# Reading a helical binder against a DUF1127 surface

Tyr81 is a good place to start looking at this target. It is the only aromatic residue in the chosen site, and it offers both a flat ring and a polar hydroxyl. Around it lie the greasy side chains of Leu60, Ile71 and Leu85. Farther along are Met56 and Thr59, and at the very end of the chain sits Asp89, with its negative charge. What should a binder place against each of them?

The target is a DUF1127 domain-containing protein from Aliiroseovarius sediminilitoris. The binder is a small helical protein of 93 residues, and its third and fourth helices supply most of the contacts. The structures are computed, and every verdict on binding is too: it reflects how a structure prediction model rated the interface, not a measurement. Whether any of these designs really binds is unknown.

Target sequence: MTARSQGARSDRGFATITAYLMSKSLYELHLVTVRIGSKALAKAHIALKALQMTRMLSTLSKLSDHQLAQIGITRSDIPSYAEKLMKDD

Starting binder, the first parent sequence: SDDDDDEKKEKLIEKFQKEALKYLKKIEEEKKKGKVDAEKALKELKKILEKYEDLDDNNFIYRFLKDVIDVYEKSGDAENALDIIVGFLEKML

Co-folded model of the target and the binder:
């Protein structure tokens, strides 16, 4: 066995082990990223619903009294109407 | 868990919102050409809502549009109903 043959095999084995460890680390990072992403999506969903309620109230508040009558409500009905529209979806 | 049901609802809502956006863009194009037929536009929206009737329990945009259509059919001014619908979609989509 010459040192050259063992050296080339050792370098190839080290590179293979290094590539395996890098792949495993990237896979574990991906799993953590997916888990963090799922929690962020849940919080984003709650925040989106709150933003949608704000936009709904703003939109209804900008309607004229005539337009509110066209959807069957008065201006004082706006908060309860928005809440009813956005019941648990 | 509720994950499978939530995915089906989200896909249906997404499809509805895409179709509602196409509807909005069509009305905006017709306004640029100077000719919007409000009664025809409301009939088209009603057909979209019938296609997505499962969203009545699941989507507030659907429920609002349904309410506007229902009141329009009982007493309504088609042009005012369309103006309400377009303004709402522009804000919410």
């Amino acid at each position: 066995m010459t040192a050259r043959s063992q050296g080339a095999r050792s370098d190839r084995g080290f590179a293979t082990i290094t590539a395996y460890l890098m792949s495993k680390s990237l896979y574990e990072l991906h799993l953590v990223t997916v888990r963090i992403g799922s929690k962020a999506l849940a919080k984003a969903h709650i925040a989106l619903k709150a933003l949608q309620m704000t936009r709904m109230l703003s939109t209804l508040s900008k309607l004229s009294d005539h337009q509110l009558a066209q959807i069957g409500i008065t201006r004082s009905d706006i908060p309860s109407y928005a809440e009813k529209l956005m019941k648990d979806d | 868990s509720d994950d499978d049901d939530d995915e089906k609802k989200e896909k249906l809502i997404e499809k509805f919102q895409k179709e509602a956006l196409k509807y909005l863009k069509k009305i905006e194009e017709e306004k640029k050409k100077g000719k919007v037929d409000a009664e025809k536009a409301l009939k088209e929206l009603k057909k979209i809502l019938e296609k997505y009737e499962d969203l009545d329990d699941n989507n507030f945009i659907y429920r609002f549009l349904k309410d506007v259509i229902d009141v329009y059919e009982k007493s309504g001014d088609a042009e005012n109903a369309l103006d309400i619908i377009v303004g709402f979609l522009e804000k919410m989509l």

Each mutant below is compared with the parent sequence of the moment, which changes only when a mutant replaces it.

## Alanine in place of Arg63 and Phe88, serine in place of Phe64

What happens when three binder side chains, two on helix 3 and one on helix 4, are cut short together? The triple mutant is predicted to be deleterious, and the parent sequence stays. In the parent, Arg63 forms a salt bridge with target Asp89, and its side chain hydrogen-bonds to the backbone of Leu85. Phe64 lies against Leu60, Ile71, Tyr81 and Leu85, while Phe88 covers Met56. The mutant's modelled interface is too uncertain to read new contacts from. A likely reason is the loss of both charge and greasy surface, though the three substitutions cannot be told apart.

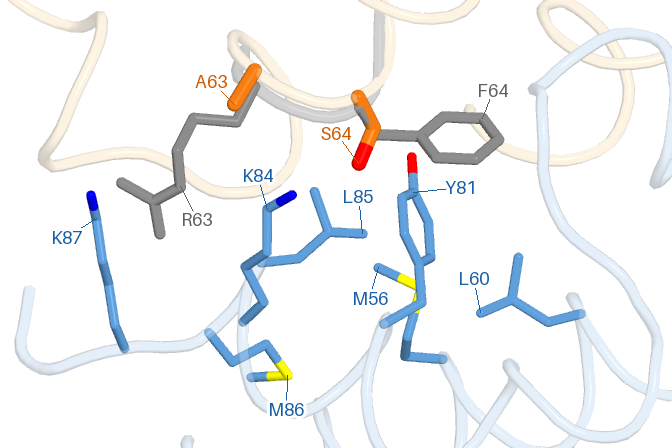
Serine in place of Phe64 and alanine in place of Arg63, near target residues Met56, Leu60, Tyr81, Lys84, Leu85, Met86 and Lys87, with the old side chains in gray, the new ones in orange and the target's residues in blue. In every panel, a dashed line is a polar contact in that particular model; a bond that most other predictions lack is treated as absent in the text.

## Leucine in place of Phe60, glutamate in place of Asn80

Can a smaller greasy residue serve at position 60, at the start of helix 3, while Asn80 on helix 4 becomes an acid? The predicted effect is negative, so the parent sequence is kept. Phe60 touches target residues Gln52, Met56, Leu85 and Met86, and its backbone hydrogen-bonds to Asp89. Asn80 hydrogen-bonds to His66. No dependable contacts can be read for either replacement. Leucine keeps the greasy character but loses the aromatic ring, and glutamate brings a negative charge; the result does not say which matters more.

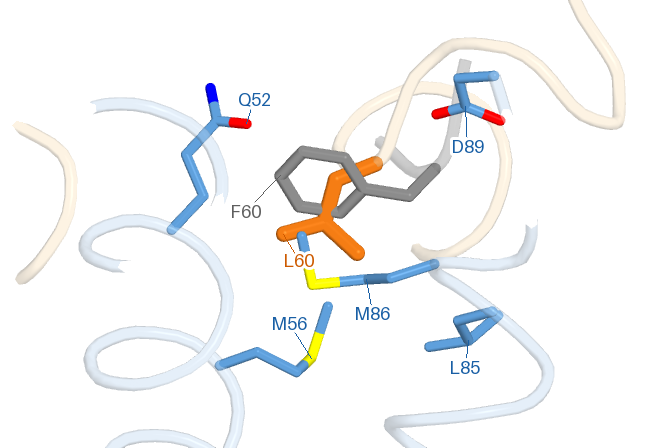
Leucine in place of Phe60, near target residues Gln52, Met56, Leu85, Met86 and Asp89.

## Asparagine in place of Phe64

Now a single substitution: does position 64, in the middle of helix 3, tolerate a polar side chain? The mutant is inferior by the score, and the parent sequence stands. Phe64 is the residue that meets Leu60, Ile71, Tyr81 and Leu85 on the target. With asparagine there, the model no longer settles on a trustworthy arrangement. The probable reason is polarity, since an amide is a poor partner for a mostly greasy pocket.

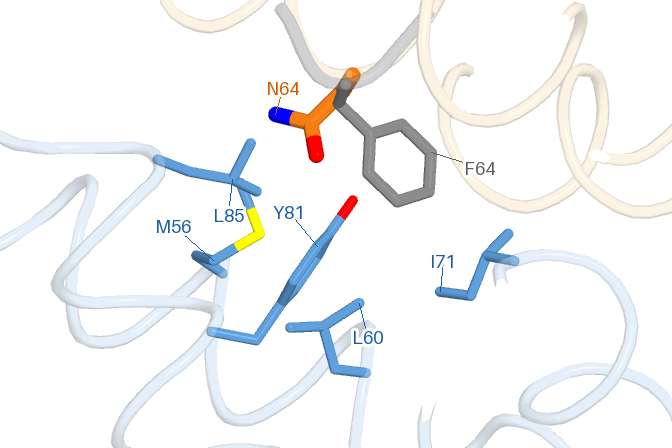
Asparagine in place of Phe64, near target residues Met56, Leu60, Ile71, Tyr81 and Leu85.

## Proline in place of Phe60

What if position 60 takes proline, the stiffest of the residues? This substitution is predicted to boost binding by a large margin, and the mutant becomes the new parent sequence. Phe60 had reached Gln52, Met56, Leu85 and Met86; Pro60 touches only Leu85 and Met86, and the old backbone hydrogen bond to Asp89 is gone. Nearby, though, the backbone of binder Asp57 now bonds to the backbone of Asp89, and the side chain of Arg63 reaches the backbone of Lys84. Some contacts from Val68 and Val71 disappear. Proline's rigidity may help hold this end of the helix in a favorable arrangement, but that is an inference.

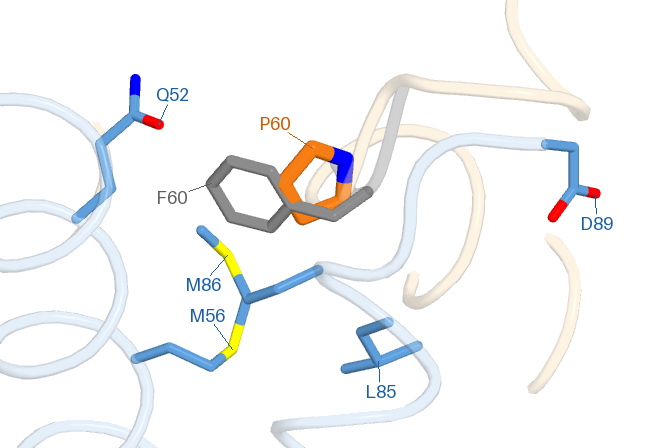
Proline in place of Phe60, near target residues Gln52, Met56, Leu85, Met86 and Asp89.

## Isoleucine in place of Met92

Met92 sits near the end of helix 4. Is isoleucine, also greasy, an adequate stand-in? The mutant is predicted to be strongly deleterious, and the proline-bearing parent is retained. Met92 rests against target residues Arg55, Met56 and Thr59, and its backbone hydrogen-bonds to Arg55. The isoleucine version gives no reliable picture of what replaces these contacts. Since both residues are nonpolar, shape is the likelier issue: methionine is long and flexible, whereas isoleucine is shorter and branched.

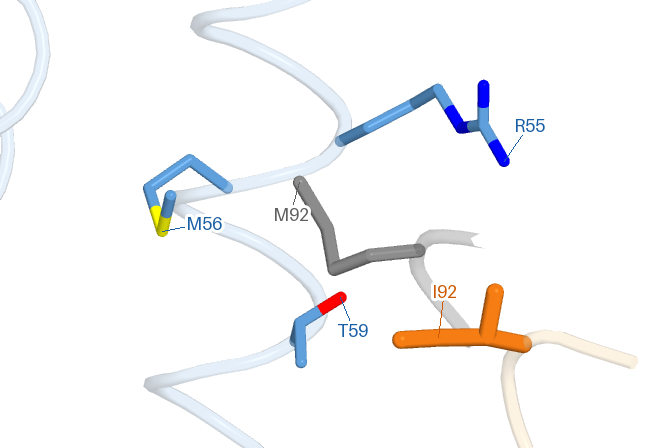
Isoleucine in place of Met92, near target residues Arg55, Met56 and Thr59.

## Lysine in place of Asp56, glutamine in place of Lys91

Here two charged residues change at opposite ends of the interface. Does the pair help? It is superior by the score, and the double mutant becomes the parent sequence. Asp56, at the end of helix 2, only grazes target Asp89, and Lys56 makes no steady contact in its place. On helix 4, Lys91 lies along Thr59 and Lys62, with its backbone bonded to Arg55. Gln91 keeps all of this and adds a hydrogen bond to Lys62. Both substitutions remove a charge that matches a nearby target charge, which plausibly eases repulsion, but their separate shares are unknown.

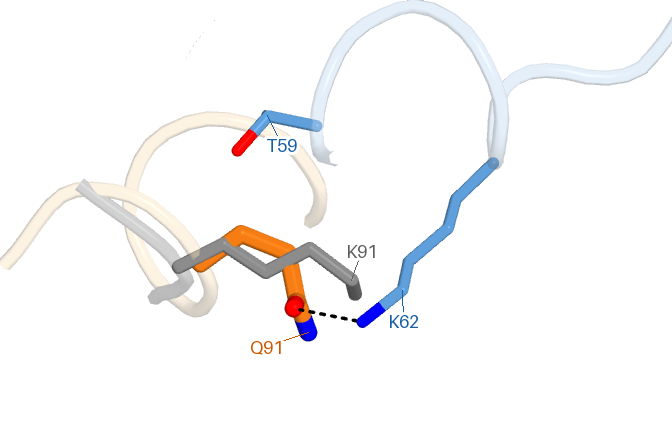
Glutamine in place of Lys91, near target residues Thr59 and Lys62.

## Methionine in place of Phe64

Asparagine is polar, so it leaves a question open at position 64: would any greasy side chain of similar reach do? Methionine is predicted to diminish binding strongly, and the parent sequence is unchanged. Yet the new residue touches the same four target residues as the old one: Leu60, Ile71, Tyr81 and Leu85. The list of contacts therefore does not explain the drop. One possibility is that the flat aromatic ring itself matters here, and methionine has none.

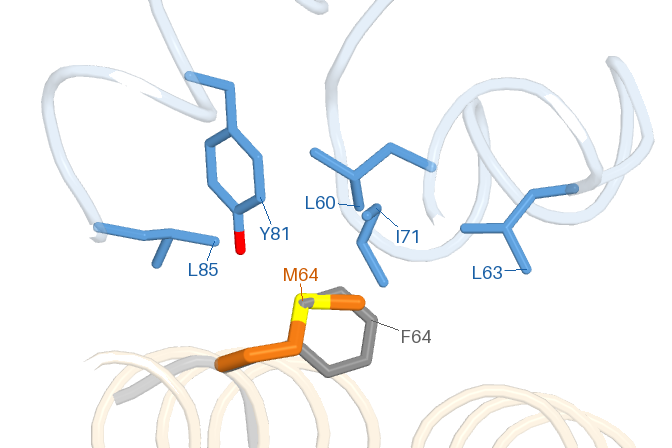
Methionine in place of Phe64, near target residues Leu60, Leu63, Ile71, Tyr81 and Leu85.

## Arginine in place of Asn58, phenylalanine in place of Pro60, asparagine in place of Phe88

Can the binder take back its original phenylalanine at position 60 while a loop residue gains charge and Phe88 turns polar? The predicted effect is strongly negative, and the parent sequence holds its place. Asn58 makes only slight contact with target Asp88. Pro60 rests on Leu85 and Met86, and Phe88 covers Met56 and Thr59. The mutant's interface is too poorly defined to compare residue by residue. Losing proline's stiffness and Phe88's greasy ring could both contribute, but this combination cannot apportion the blame.

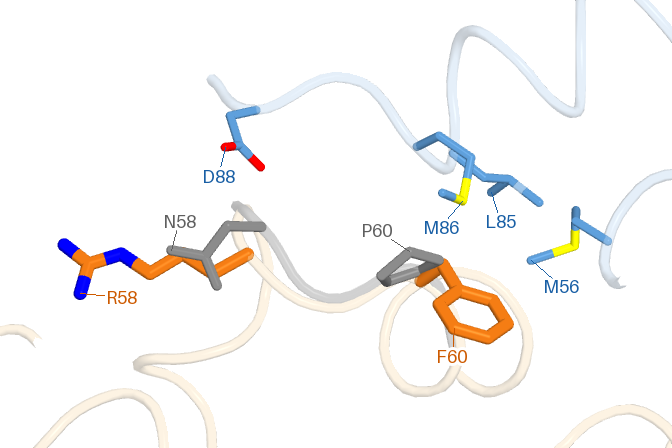
Phenylalanine in place of Pro60 and arginine in place of Asn58, near target residues Met56, Leu85, Met86 and Asp88.

## Tyrosine in place of Asp67, threonine in place of Val71, aspartate in place of Met92

Two positions on helix 3 and one on helix 4 change together. Does the interface absorb it? The triple mutant is predicted to be far inferior, so the parent sequence remains. Asp67 hydrogen-bonds to target Tyr81, Val71 touches Ile71, and Met92 covers Arg55, Met56 and Thr59. None of the replacements has contacts that can be trusted. Aspartate is small and charged where methionine is long and greasy, a plausible source of trouble, but the other two substitutions may matter as well.

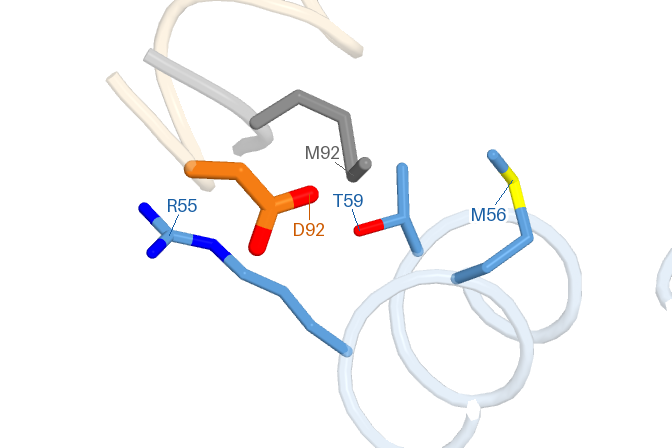
Aspartate in place of Met92, near target residues Arg55, Met56 and Thr59.

## Glycine in place of Asp57, lysine in place of Phe64, asparagine in place of Asp83

Could a positive charge at position 64 find a use among the target's acidic tail residues? By the score the mutant is much worse, and the parent sequence is kept. Lys64 does form a salt bridge with Asp89 and a side-chain hydrogen bond to the backbone of Lys87, but it no longer touches Leu60, Ile71, Tyr81 or Leu85. The whole binder adopts a different pose. In it, Gly57 has no steady contact, and the backbone of Asn83 bonds to Gln52. The new salt bridge probably does not make up for the lost greasy contact, though three substitutions are in play.

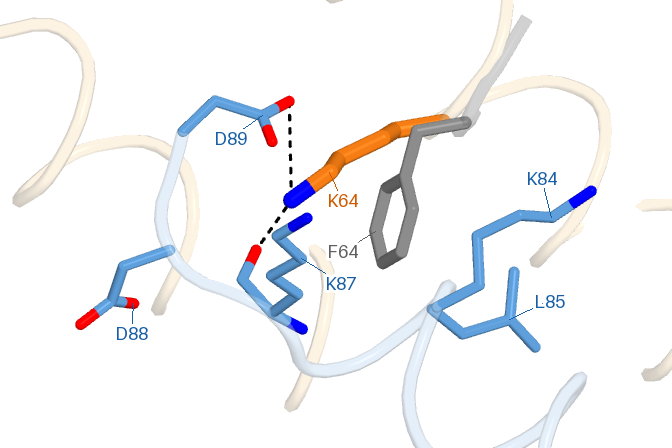
Lysine in place of Phe64, near target residues Lys84, Leu85, Lys87, Asp88 and Asp89.

## Alanine in place of Asn58, glutamate in place of Arg63, leucine in place of Ile84

What follows when Arg63 becomes an acid while a loop residue shrinks and Ile84, on helix 4, changes shape? Binding is predicted to weaken greatly, and the parent sequence stays. Arg63 has its salt bridge with Asp89 and side-chain hydrogen bonds to the backbone of Lys84 and Lys87; Glu63 only grazes Leu85. Leu84 gains Leu63 beside its existing neighbor Gln67, but the pose shifts, and both Phe64 and Val71 lose contact with Ile71. Charge reversal beside Asp89 is a likely contributor, not an isolated cause.

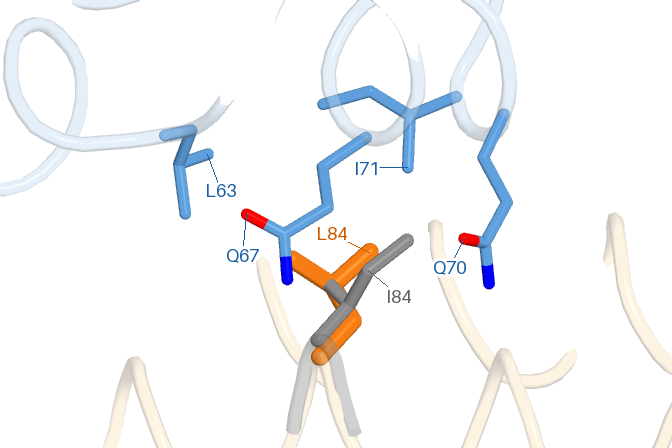
Leucine in place of Ile84, near target residues Leu63, Gln67, Gln70 and Ile71.

## Glutamate in place of Arg63

So is the acid at position 63 harmful by itself? The single mutant is predicted to be strongly deleterious, and the parent sequence is again retained. Everything Arg63 offers the end of the target is at stake: the salt bridge with Asp89, the hydrogen bonds to the backbone of Lys84 and Lys87, and the contact with Leu85. No reliable new contacts can be described. Putting one negative charge near another is the simplest explanation.

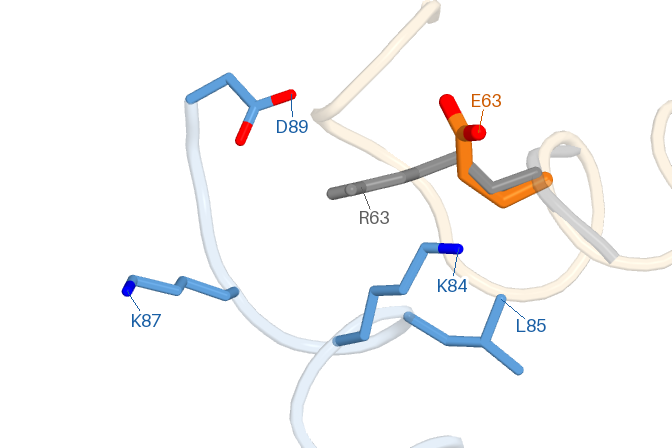
Glutamate in place of Arg63, near target residues Lys84, Leu85, Lys87 and Asp89.

## Glycine in place of Asp57, lysine in place of Arg63, histidine in place of Asp67

What if position 63 keeps its positive charge in a different form, while two aspartates give way? The predicted effect is positive, and this triple mutant becomes the parent sequence. Gly57 keeps the backbone-to-backbone hydrogen bond with Asp89 without placing a like charge beside it. Lys63 keeps the salt bridge with Asp89, the contact with Leu85 and side-chain hydrogen bonds to the target's backbone, now at Leu85 and Lys87. His67 keeps the hydrogen bond to Tyr81, adds one to the backbone of Ile71, and rests against both residues. Val71 loses some contact with Ile71. Less repulsion and a larger polar ring may both help, but the three substitutions are not separated.

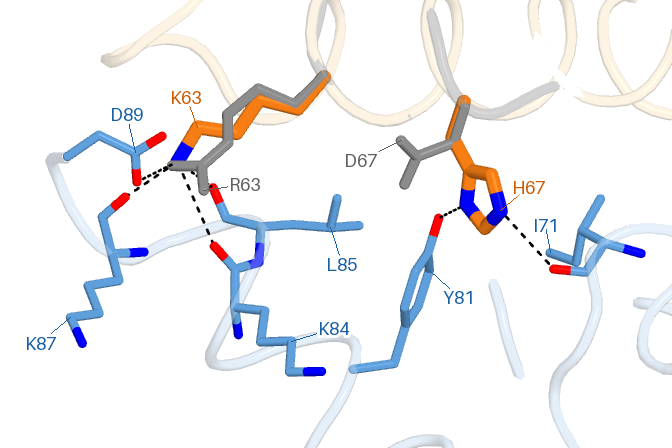
Lysine in place of Arg63 and histidine in place of Asp67, near target residues Ile71, Tyr81, Lys84, Leu85, Lys87 and Asp89.

## Tyrosine in place of Phe64, phenylalanine in place of His67

Both positions stay aromatic here, but one gains a polar group and the other loses its own. Is aromaticity enough? The double mutant is far inferior by the score, and the parent sequence does not change. Phe64 fills the region around Leu60, Ile71, Tyr81 and Leu85, and His67 hydrogen-bonds to Tyr81 and to the backbone of Ile71. The new contacts are unresolved. Phenylalanine's side chain cannot form hydrogen bonds like those of His67, and tyrosine adds a hydroxyl in greasy surroundings; either could be responsible.

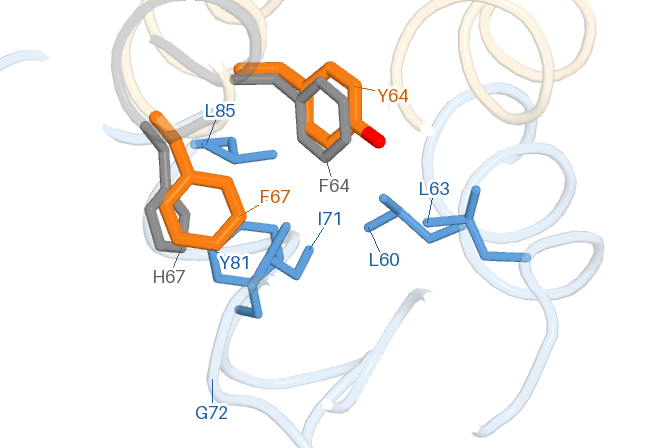
Tyrosine in place of Phe64 and phenylalanine in place of His67, near target residues Leu60, Leu63, Ile71, Gly72, Tyr81 and Leu85.

## Histidine in place of Val71, glutamine in place of Phe88

Would new hydrogen bonds pay for lost greasy surface? The predicted effect of this pair is strongly negative, and the parent sequence stands. The bonds do appear: His71 reaches the backbone of Gln70, and Gln88 bonds to both the side chain and the backbone of Thr59. But Gln88 gives up Met56, Phe64 loses Ile71, and Gln91 loses its bonds to Arg55 and Lys62. The likely lesson is that polar gains do not offset the disturbance, whichever substitution starts it.

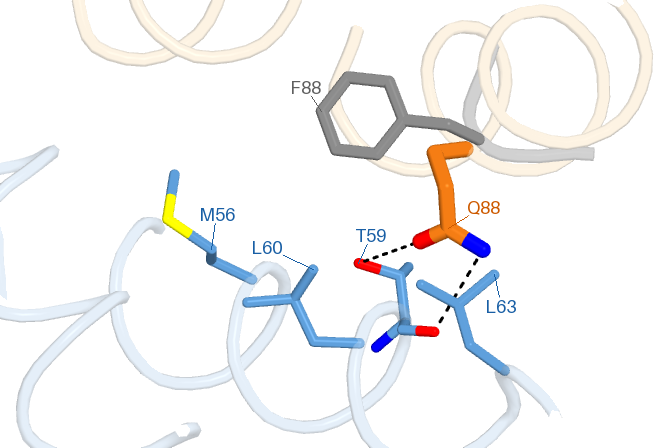
Glutamine in place of Phe88, near target residues Met56, Thr59, Leu60 and Leu63.

## Tryptophan in place of Pro60, tyrosine in place of Lys63

Can two large aromatic residues take over the start of helix 3? They are predicted to diminish binding severely, so the parent sequence remains. Pro60 sits on Leu85 and Met86, while Lys63 pairs with Asp89 and bonds to the target's backbone. The replacements have no contacts clear enough to interpret. Tyrosine lacks lysine's positive charge and tryptophan lacks proline's rigidity, so both losses are plausible reasons.

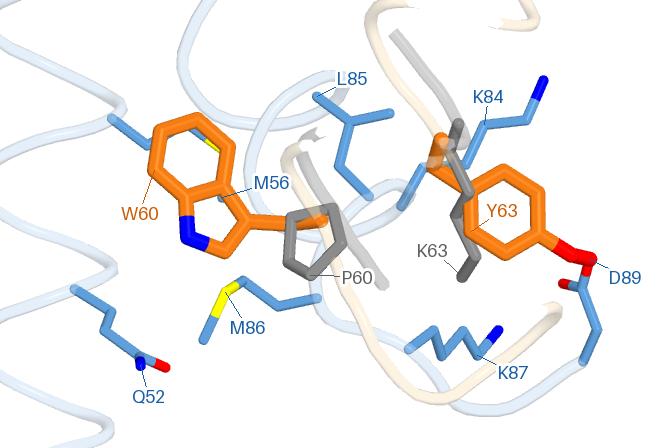
Tryptophan in place of Pro60 and tyrosine in place of Lys63, near target residues Gln52, Met56, Lys84, Leu85, Met86, Lys87 and Asp89.

## Isoleucine in place of Val71

Does one extra carbon at position 71, toward the end of helix 3, make a difference? The substitution is predicted to be neutral, and the parent sequence is kept. Val71 makes only light contact with target residues Gln70 and Ile71, and Ile71 of the binder does the same. Two similar greasy side chains at the edge of the interface would be expected to behave alike.

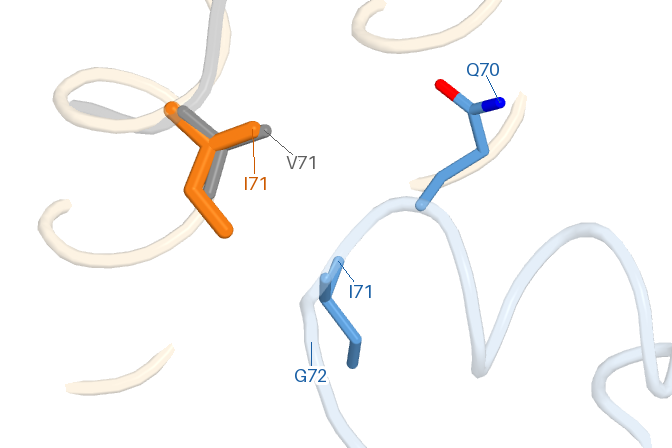
Isoleucine in place of Val71, near target residues Gln70, Ile71 and Gly72.

## Leucine in place of Gly57, asparagine in place of Lys63, glutamate in place of Asp77

What remains if position 63 is polar but uncharged, while two loop residues change as well? The mutant is predicted to be deleterious, and the parent sequence stays. Asn63 keeps a hydrogen bond to the backbone of Leu85 but loses the salt bridge with Asp89. Leu57 loses the backbone bond that Gly57 makes to Asp89. Glu77 makes the same slight contact with Gln70 as Asp77. Weaker hold on Asp89 is the natural suspect, although its two parts are not separated.

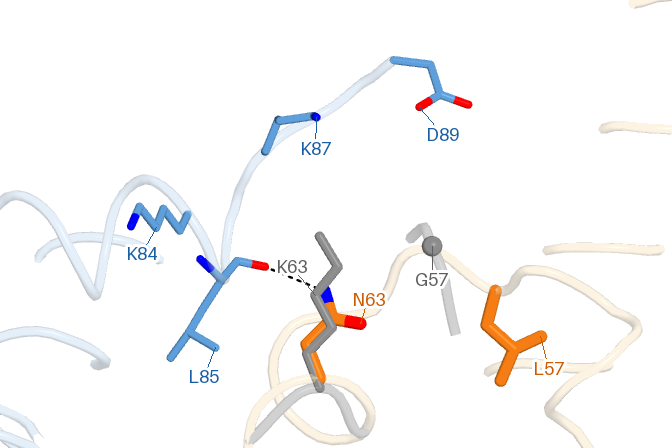
Asparagine in place of Lys63 and leucine in place of Gly57, near target residues Lys84, Leu85, Lys87 and Asp89.

## Phenylalanine in place of Pro60

Finally, the original residue returns to position 60 alone, in the improved background. Does it matter now? The mutant is far inferior by the score, and the parent sequence is unchanged. Phe60 actually touches more of the target, adding Gln52 and Met56 to Leu85 and Met86, and Val71 gains contact with Ile71. Contact alone therefore does not explain the result. Proline's stiffness remains a reasonable, unproven explanation.

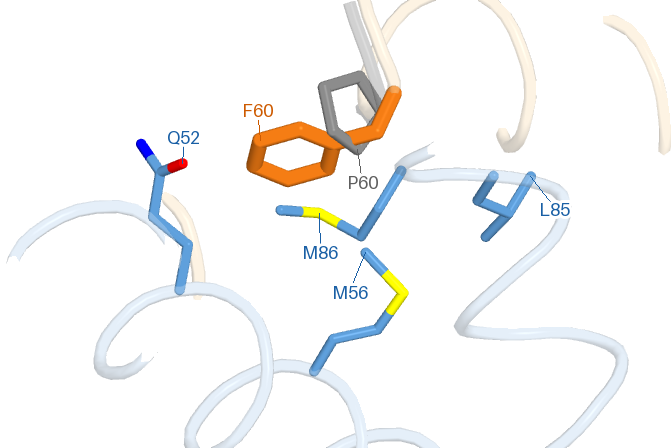
Phenylalanine in place of Pro60, near target residues Gln52, Met56, Leu85 and Met86.

## The sequence that remains

The best design is the parent sequence carrying Lys56, Gly57, Pro60, Lys63, His67 and Gln91. It is predicted to be far superior to the starting binder, and its modelled interface is confident.

Final binder: SDDDDDEKKEKLIEKFQKEALKYLKKIEEEKKKGKVDAEKALKELKKILEKYEDLKGNNPIYKFLKHVIDVYEKSGDAENALDIIVGFLEQML

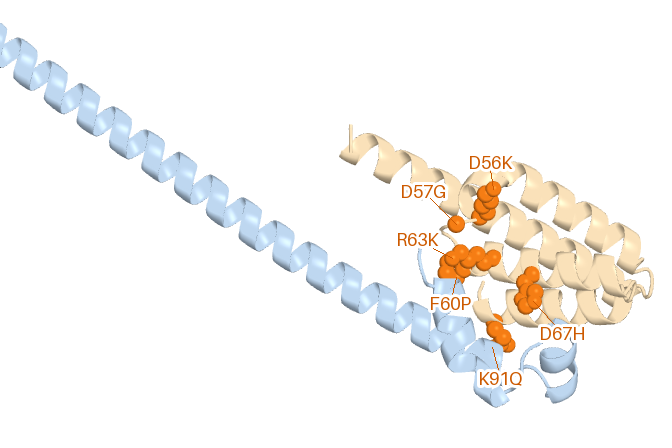
The whole final complex, with the target in pale blue, the binder in pale orange, and the side chains that differ from the start shown as orange spheres.

## What this target wants from a binder

What do the predictions favor, taken together? At the center, they favor phenylalanine at position 64, against Leu60, Ile71, Tyr81 and Leu85. Asparagine and methionine each fare worse there alone, so neither polarity nor a merely greasy chain appears to suffice. Serine, lysine and tyrosine also appear only in losing mutants, but always with other substitutions.

Near Asp89, the predictions favor a positive side chain at position 63. Glutamate is strongly unfavorable by itself, while lysine appears in an improved combination. Proline is favored at position 60, where phenylalanine loses clearly even with more contacts. Glycine at 57 preserves a backbone bond to Asp89 without adding negative charge, though its own contribution is not isolated.

Beside Tyr81, position 67 seems to suit a side chain that can hydrogen-bond, with histidine in the best design; the evidence comes only from combinations. Along helix 4, methionine at 92 is favored over isoleucine for covering Arg55, Met56 and Thr59. Phenylalanine at 88 is probably worth keeping, since its smaller or polar replacements appear only in losing combinations. Glutamine at 91 fits beside Lys62 without a matching charge. Position 71 is more forgiving, accepting valine or isoleucine equally.

What should be avoided? The predictions speak against negative charge facing Asp89, against polar groups in the greasy center, and against counting contacts as though each were worth the same.